Designing a helical minibinder against a Sphingobacterium lipocalin-like protein

How can a pair of helices cover a surface where hydrophobic side chains, glycine backbone and charges of both signs lie close together? That is the problem posed by a patch of strands and loops on the lipocalin-like domain-containing protein from Sphingobacterium. All structures and outcomes here are computed predictions, untested by experiment.

Target sequence: MKKAVYIMIIFVGFILSGCNKDEASKPIFEFSKDNIKQTGWKGTLRVNFKDETNEKEISLLFLDDKVGRYEYEKTQTGGFDYDVEGKLLRIWGLQSNKLEGDWMVVEFAENKLILKDELYSEQYNKTLELTRDY

Starting binder, 64 residues: MSRRARRRLRRNLRRLRFALEFLQELLQERRQGGAGGVNDKYIEAVQKFIADTIQRIIEILASA

Predicted starting complex, target first:
């Protein structure tokens, strides 16, 4: 159900883009699949739940425009699927893992990437604060 | 094999295929470009992901 809705939204957005983008060259700091694939990042995943805050070191590797690798605290690793739509980074394919979610890009620069999920919930929210590693 | 295990297997096989094809392209580019340094760390990370994924597939099959 949720996947079908995302697919339809992406498809409609693609159709509405028109036949010709009249824009300058792709900016280095625009968040896109082209600018994040083949990059590596390190930093922290912070999860706030009620009065508790949990923070873990995390590294992310974006292999191609569909697959990535994560590593928590250099002890737990795995793969994930991802997609980018505008300023939204969707991560899935992780069973019972806090990295899953629809991450809104709050800041993207040459060496900085800040992502937030559950942006409007004061009781439960997640933040990725990352710096470029490759 | 359970439905959950089949989904995990398919997902990991797809990820392995992507990573292997991607690694082959990266190694070819390194050979042609001659540049080293930071790209070698990225290539090493991809190799580790491939090894981890293979091990995960073996574990799924062994538990079936």

The binder's first helix presents Arg15 to the target's Asp81, with Phe18 and Phe22 near the target's Leu63 to Val67 stretch. Its second helix sets Tyr42 and Ala45 against the target's Leu61, and Phe49 against the target's Leu63 and Val67. Each design is made from the working design, the best so far, and compared with it. All substitutions are in the binder.

1. Problem: I need a binder at least as good as the starting one. Does changing phenylalanine 18 to tyrosine, lysine 41 to alanine and lysine 48 to isoleucine clear that bar? Solution: Yes, it is predicted to surpass it, and becomes the working design. Tyr18 adds hydrogen bonding to the target's Asp65 and contact with its Leu63 and Asp64. Ile48 removes a positive charge beside the target's Arg69, while Ala41 gives up a salt bridge to its Asp133. The hydrogen bonding and reduced repulsion may both help, but their effects cannot be separated.

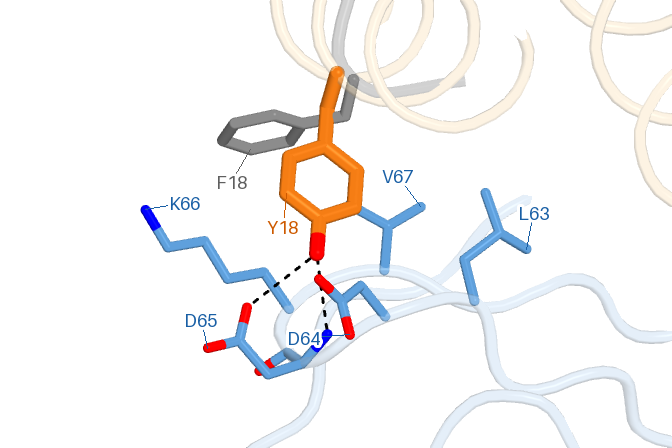
Phenylalanine 18 to tyrosine, with the old side chain gray, the new one orange and the target's Leu63 to Val67 blue. Only one of the repeated predictions is pictured each time, with dashes for its possible hydrogen bonds; some don't hold up in repeat predictions, and the text doesn't count them.

2. Problem: Would ordering isoleucine 48 to leucine give me a better binder than I have now? Solution: No, a far worse one is predicted. Ile48, on the second helix, only grazes the target's Arg69, yet its isomer leaves the binder without a reliable placement. The contacts do not explain so large a loss.

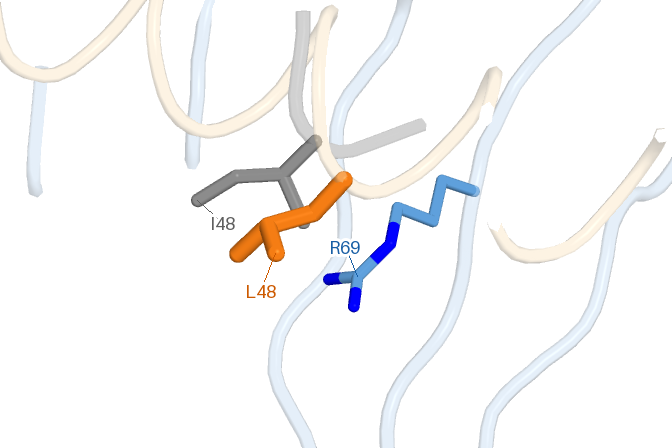
Isoleucine 48 to leucine, beside the target's Arg69.

3. Problem: What is the expected binding outcome of arginine 8 to glutamine with arginine 15 to isoleucine? Solution: Probably greatly diminished binding, with no dependable model of the complex. Arg8 touches the target's Gln95. Arg15 forms a salt bridge with the target's Asp81 and hydrogen bonds to its backbone at Gly79 and Gly93. An isoleucine side chain can do neither, making it the likelier culprit, though it is not tested alone.

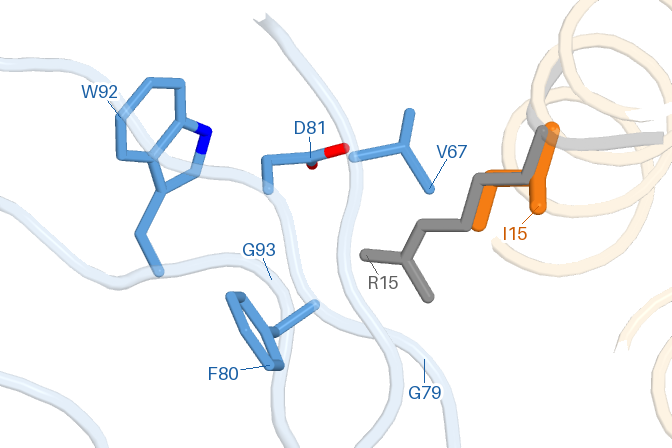
Arginine 15 to isoleucine, overlaid on the earlier pose near the target's Gly79, Asp81 and Gly93.

4. Problem: Characterise the binding outcome of phenylalanine 22 to asparagine with phenylalanine 49 to tryptophan. Solution: Severely impaired binding is predicted, and the binder's position becomes uncertain. Both phenylalanines lie against the target's Leu63, from different helices. Asparagine offers less hydrophobic surface and tryptophan needs more room, so either could spoil the fit.

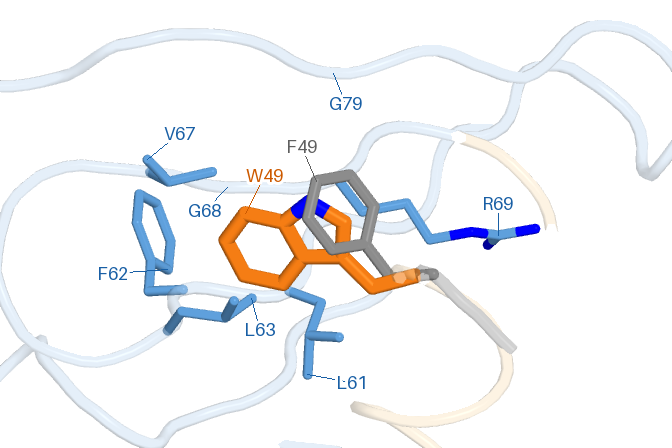
Phenylalanine 49 to tryptophan, overlaid on the earlier pose near the target's Leu63, Val67, Arg69 and Gly79.

5. Problem: I need to at least equal the working design. Does alanine 41 to methionine with arginine 56 to serine clear that bar? Solution: No, it is predicted to fall far short. Along the second helix, Ala41 meets the target's Tyr134 and Arg56 rests on its Gly78. Added bulk at 41 or lost reach at 56 could be responsible, but no trustworthy complex emerges to tell which.

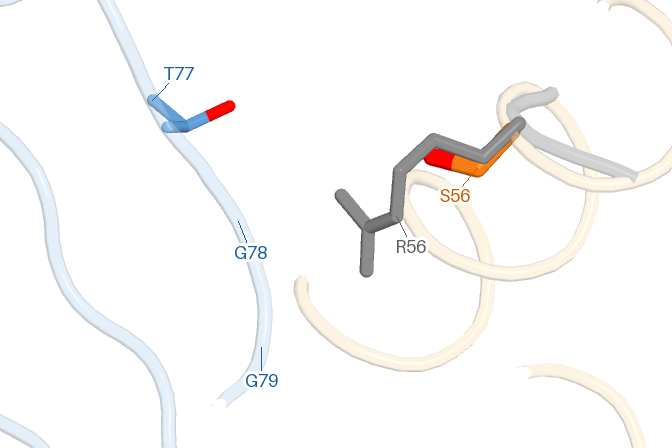
Arginine 56 to serine, beside the target's Thr77, Gly78 and Gly79.

6. Problem: Would ordering arginine 8 to tyrosine with arginine 56 to alanine give me a better binder? Solution: No, the prediction is a much worse binder with no settled position. These arginines touch the target's Gln95 and Gly78, respectively. Losing long, positive side chains around a site with several aspartates may matter, although neither forms a salt bridge there.

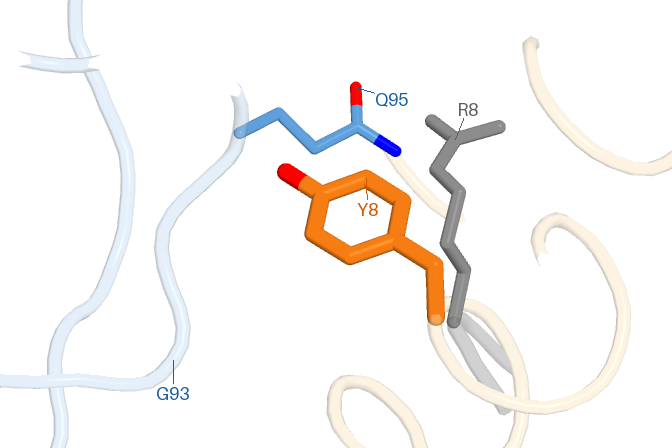
Arginine 8 to tyrosine, beside the target's Gly93 and Gln95.

7. Problem: What is the expected outcome of tyrosine 18 to phenylalanine, glycine 37 to alanine and isoleucine 48 to lysine? Solution: Probably much weaker binding, as the model no longer docks convincingly. Position 18 loses the hydroxyl suited to the target's Asp65, and position 48 regains the charge that sits near its Arg69 in the starting binder. This agrees with design 1, though Gly37, which has no lasting target contact, also changes.

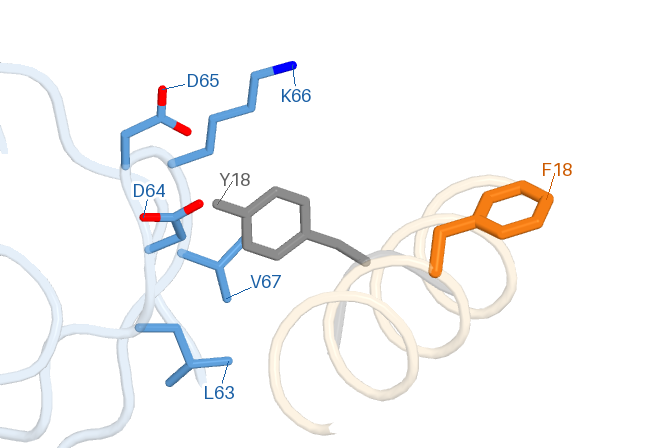
Tyrosine 18 to phenylalanine, overlaid on the earlier pose beside the target's Leu63 to Val67.

8. Problem: Characterise the binding outcome of tyrosine 42 to lysine with alanine 45 to glycine. Solution: Predicted binding is badly impaired, and the arrangement is unresolved. Tyr42 nestles among the target's Gln38, Thr39, Leu61 and Tyr134 and hydrogen bonds to its Phe62 backbone. Ala45 shares the Leu61 and Tyr134 surface. Lysine lacks the flat ring, while glycine removes a methyl group and tends to loosen helices, so both may contribute.

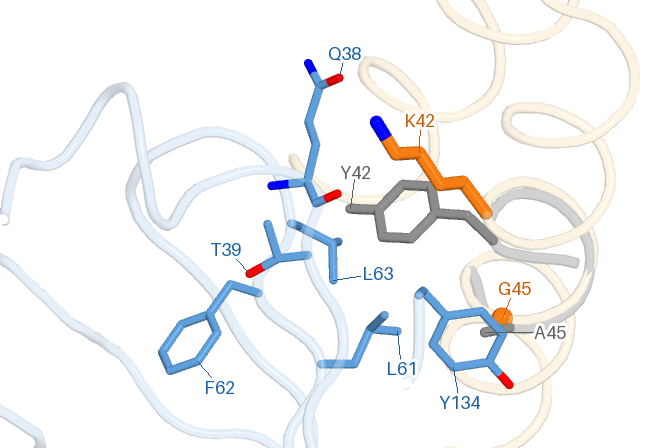
Tyrosine 42 to lysine and alanine 45 to glycine, overlaid on the earlier pose near the target's Gln38, Leu61 and Tyr134.

9. Problem: I need a binder no worse than the working design. Does arginine 15 to glycine with phenylalanine 22 to tyrosine qualify? Solution: No, it is computed to fall well short, without a credible bound position. Glycine removes the whole side chain that reaches the target's Asp81, and tyrosine adds a hydroxyl to the ring beside its Gln38, Leu63 and Asp64. Suspicion again falls on losing Arg15, but the pairing prevents a verdict.

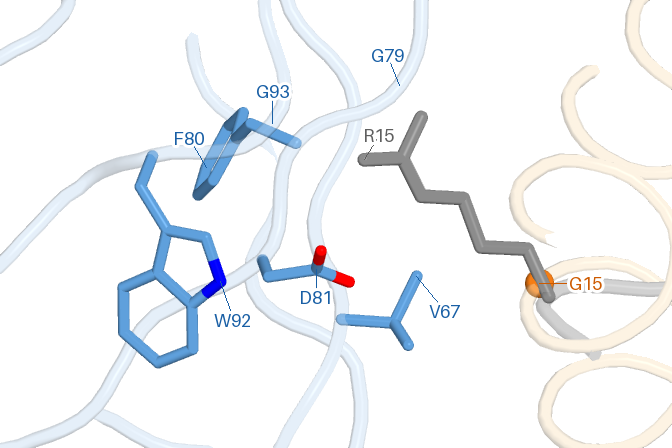
Arginine 15 to glycine, overlaid on the earlier pose near the target's Gly79, Phe80, Asp81 and Gly93.

10. Problem: Would ordering arginine 4 to glutamate with arginine 56 to alanine improve on what I have? Solution: No, a far worse binder is expected, and its placement is unclear. Arg4 merely brushes the target's Gln95, while Arg56 lies on its Gly78. Designs 5 and 6 also lose Arg56, which suggests that it matters, although reduced positive charge overall is another possibility.

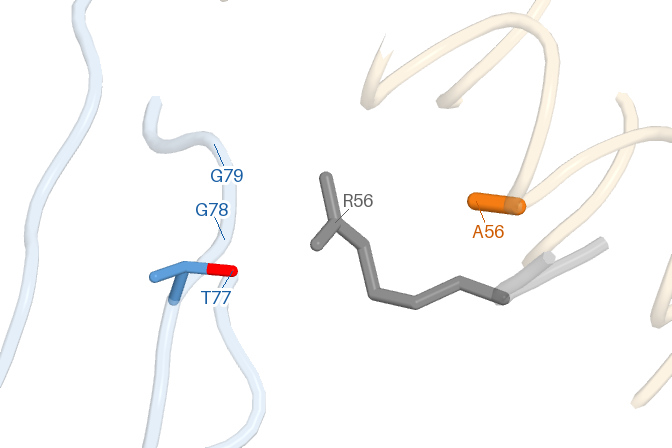
Arginine 56 to alanine, beside the target's Thr77, Gly78 and Gly79.

11. Problem: What is the expected outcome of arginine 15 to glutamate, tyrosine 18 to phenylalanine and alanine 19 to glycine? Solution: Probably sharply diminished binding, with no reliable modelled interface. Glutamate would face the like charge of the target's Asp81, and phenylalanine cannot hydrogen bond to its Asp65. Ala19 hardly reaches the target's Leu63, but glycine there may weaken the first helix. Any of these could contribute.

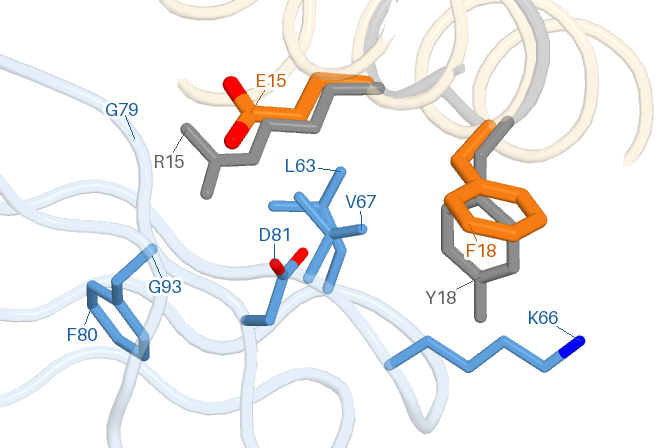
Tyrosine 18 to phenylalanine and arginine 15 to glutamate, overlaid on the earlier pose near the target's Lys66, Val67 and Asp81.

12. Problem: Characterise the binding outcome of valine 46 to isoleucine. Solution: Impaired binding is predicted, though less severely than in the preceding losses. Val46, on the second helix, lightly touches the target's Leu61 and Leu63, and with isoleucine the docking becomes doubtful. The extra carbon may crowd its surroundings, but such faint contacts establish no cause.

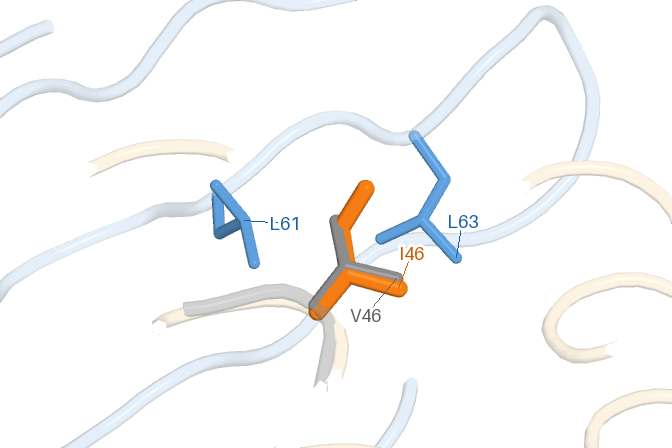
Valine 46 to isoleucine, overlaid on the earlier pose beside the target's Leu61 and Leu63.

13. Problem: I need at least the working design's performance. Does phenylalanine 49 to tyrosine clear that bar? Solution: No, it is predicted to miss by a wide margin and cannot be placed with confidence. Phe49 fits against the target's Leu63, Val67, Arg69 and Gly79. The only addition is a hydroxyl, so this partly hydrophobic patch probably lacks the room or a hydrogen bonding partner for it.

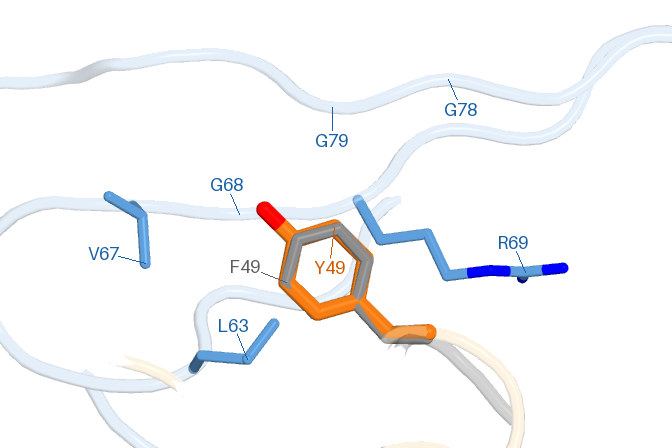
Phenylalanine 49 to tyrosine, among the target's Leu63, Val67, Arg69 and Gly79.

14. Problem: Would ordering alanine 45 to methionine give me a better binder than I have now? Solution: Yes, a better binder is predicted, and Met45 joins the working design. It meets the same target residues as alanine, Leu61 and Tyr134, but its longer, flexible, nonpolar side chain plausibly covers them more fully. On the other helix, Tyr18 gains a hydrogen bond to the target's Lys66 backbone.

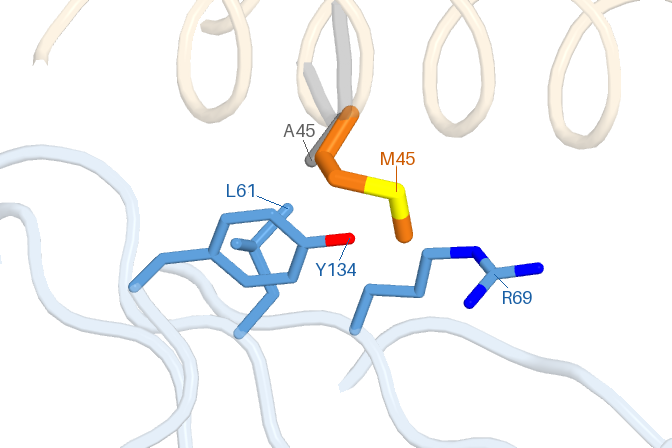
Alanine 45 to methionine, with the old binder overlaid on the new pose near the target's Leu61, Arg69 and Tyr134.

15. Problem: What is the expected outcome of phenylalanine 22 to leucine, isoleucine 48 to aspartate and arginine 56 to threonine? Solution: Probably much poorer binding, by the prediction. Leu22 keeps the target's Asp64 but loses its Gln38 and Leu63, while Asp48 and Thr56 hold no consistent contact with the target. Tyr18 also lets go of the target's Lys66. New hydrogen bonding from Tyr42 to the target's Asp64 apparently fails to compensate, and no single substitution can be blamed.

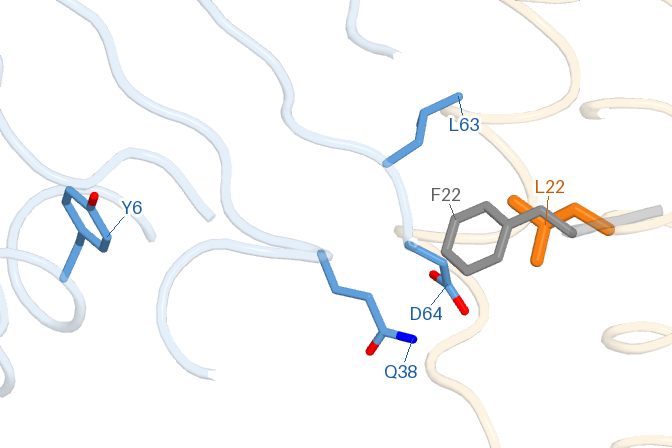
Phenylalanine 22 to leucine, near the target's Tyr6, Gln38, Leu63 and Asp64.

16. Problem: Characterise the binding outcome of arginine 17 to glutamate, isoleucine 48 to glutamine and phenylalanine 49 to leucine. Solution: Computed binding is heavily impaired, leaving no clear bound arrangement. Arg17 has no regular target partner, and Ile48 only skims the target's Arg69. Losing the Phe49 ring over the target's Leu63 and Val67 is a natural explanation, but design 2 warns that position 48 alone can be costly.

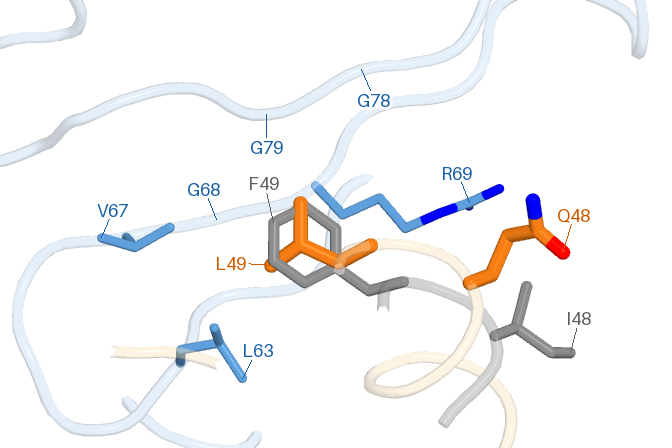
Phenylalanine 49 to leucine and isoleucine 48 to glutamine, near the target's Leu63, Val67 and Arg69.

17. Problem: I need a binder at least as good as the working design. Does tyrosine 18 to arginine clear that bar? Solution: Yes, it is predicted to roughly match it, though the working design keeps tyrosine. Arg18 trades hydrogen bonds to the target's Asp65 and Lys66 for salt bridges with its Asp64 and Asp65, still lying along its Lys66 and Val67. The two ways of engaging this acidic loop seem comparable.

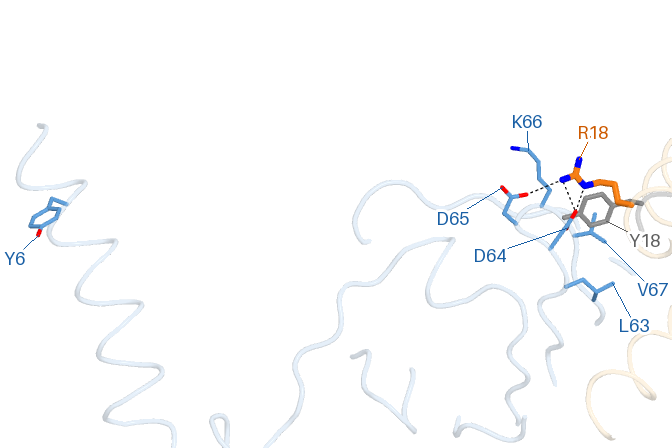
Tyrosine 18 to arginine, beside the target's Asp64, Asp65, Lys66 and Val67.

18. Problem: Would ordering phenylalanine 22 to valine give me a better binder? Solution: Yes, it is predicted to be better, and Val22 is carried forward. Valine keeps the target's Asp64 but gives up its Gln38 and Leu63. Tyr42 now leans on that leucine and hydrogen bonds to the target's Asp64 backbone, while Tyr18 shifts its packing from the target's Asp64 to Asp65. A smaller residue may let its neighbours settle differently. However, similar shifts accompany leucine in design 15, so they do not guarantee a gain.

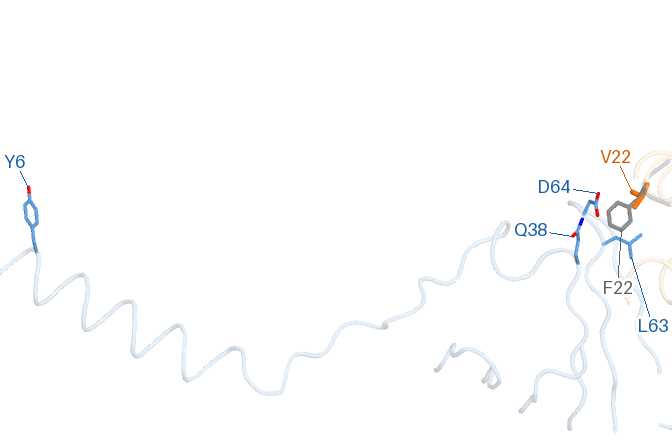
Phenylalanine 22 to valine, near the target's Tyr6, Gln38, Leu63 and Asp64.

19. Problem: What is the expected binding outcome of tyrosine 18 to arginine with alanine 41 to lysine? Solution: Probably improved binding, by the prediction, and both substitutions are kept. Arg18 replaces tyrosine's hydrogen bonding with salt bridges to the target's Asp64 and Asp65. Lys41 rests on the target's Tyr134, which alanine scarcely reaches, and Ala19 and Val22 settle onto its Leu63. Arg18 alone is neutral in design 17, but that design has Phe22, so the gain cannot be assigned to Lys41.

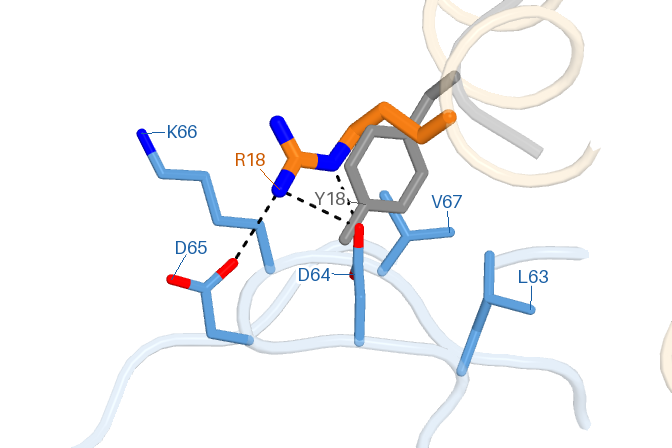
Tyrosine 18 to arginine, beside the target's Leu63 to Val67.

Design 19 is the best overall, predicted to bind far better than the start and with a confidently modelled interface. Its net substitutions are phenylalanine 18 to arginine, phenylalanine 22 to valine, alanine 45 to methionine and lysine 48 to isoleucine, with position 41 back at its original lysine.

Final sequence: MSRRARRRLRRNLRRLRRALEVLQELLQERRQGGAGGVNDKYIEMVQIFIADTIQRIIEILASA

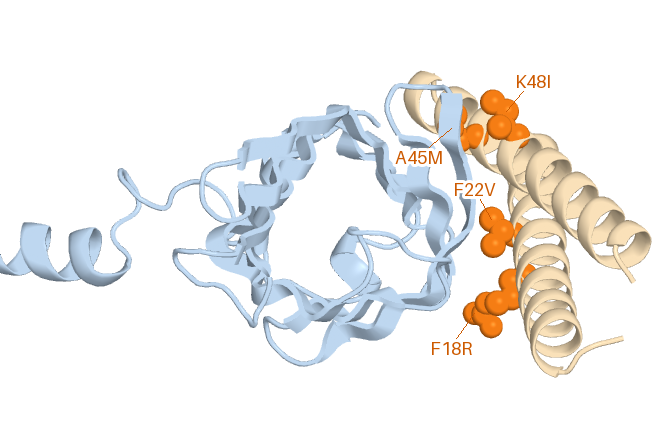
The whole final complex, with the target pale blue, the binder pale orange and side chains that differ from the start as orange spheres.

On the first helix, the predictions favor side chains that answer the target's acids and exposed backbone. Arg14 and Arg15 pair with the target's Asp81, and Arg15 also bonds to the backbone of its Gly79 and Gly93. Position 18 suits a hydrogen bond donor, tyrosine or arginine, facing the target's Asp64 and Asp65 loop. Nearby, the small nonpolar Ala19 and Val22 cover the target's Leu63, with valine preferred to phenylalanine.

On the second helix, they favor closely fitted hydrophobic surface: Tyr42 against the target's Gln38, Leu61 and Tyr134, Met45 and the long Lys41 side chain against that same Tyr134, and Phe49 over the target's Leu63 and Val67. Further along, Asp52 pairs with the target's Arg69 and Arg56 lies on its Gly78.

The predictions argue against even modest substitutions to isoleucine at 46, leucine at 48 or tyrosine at 49, each unfavorable on its own. They also favor keeping Arg15, Tyr42 and Arg56: every design that replaces one fares far worse, although always in the company of other substitutions.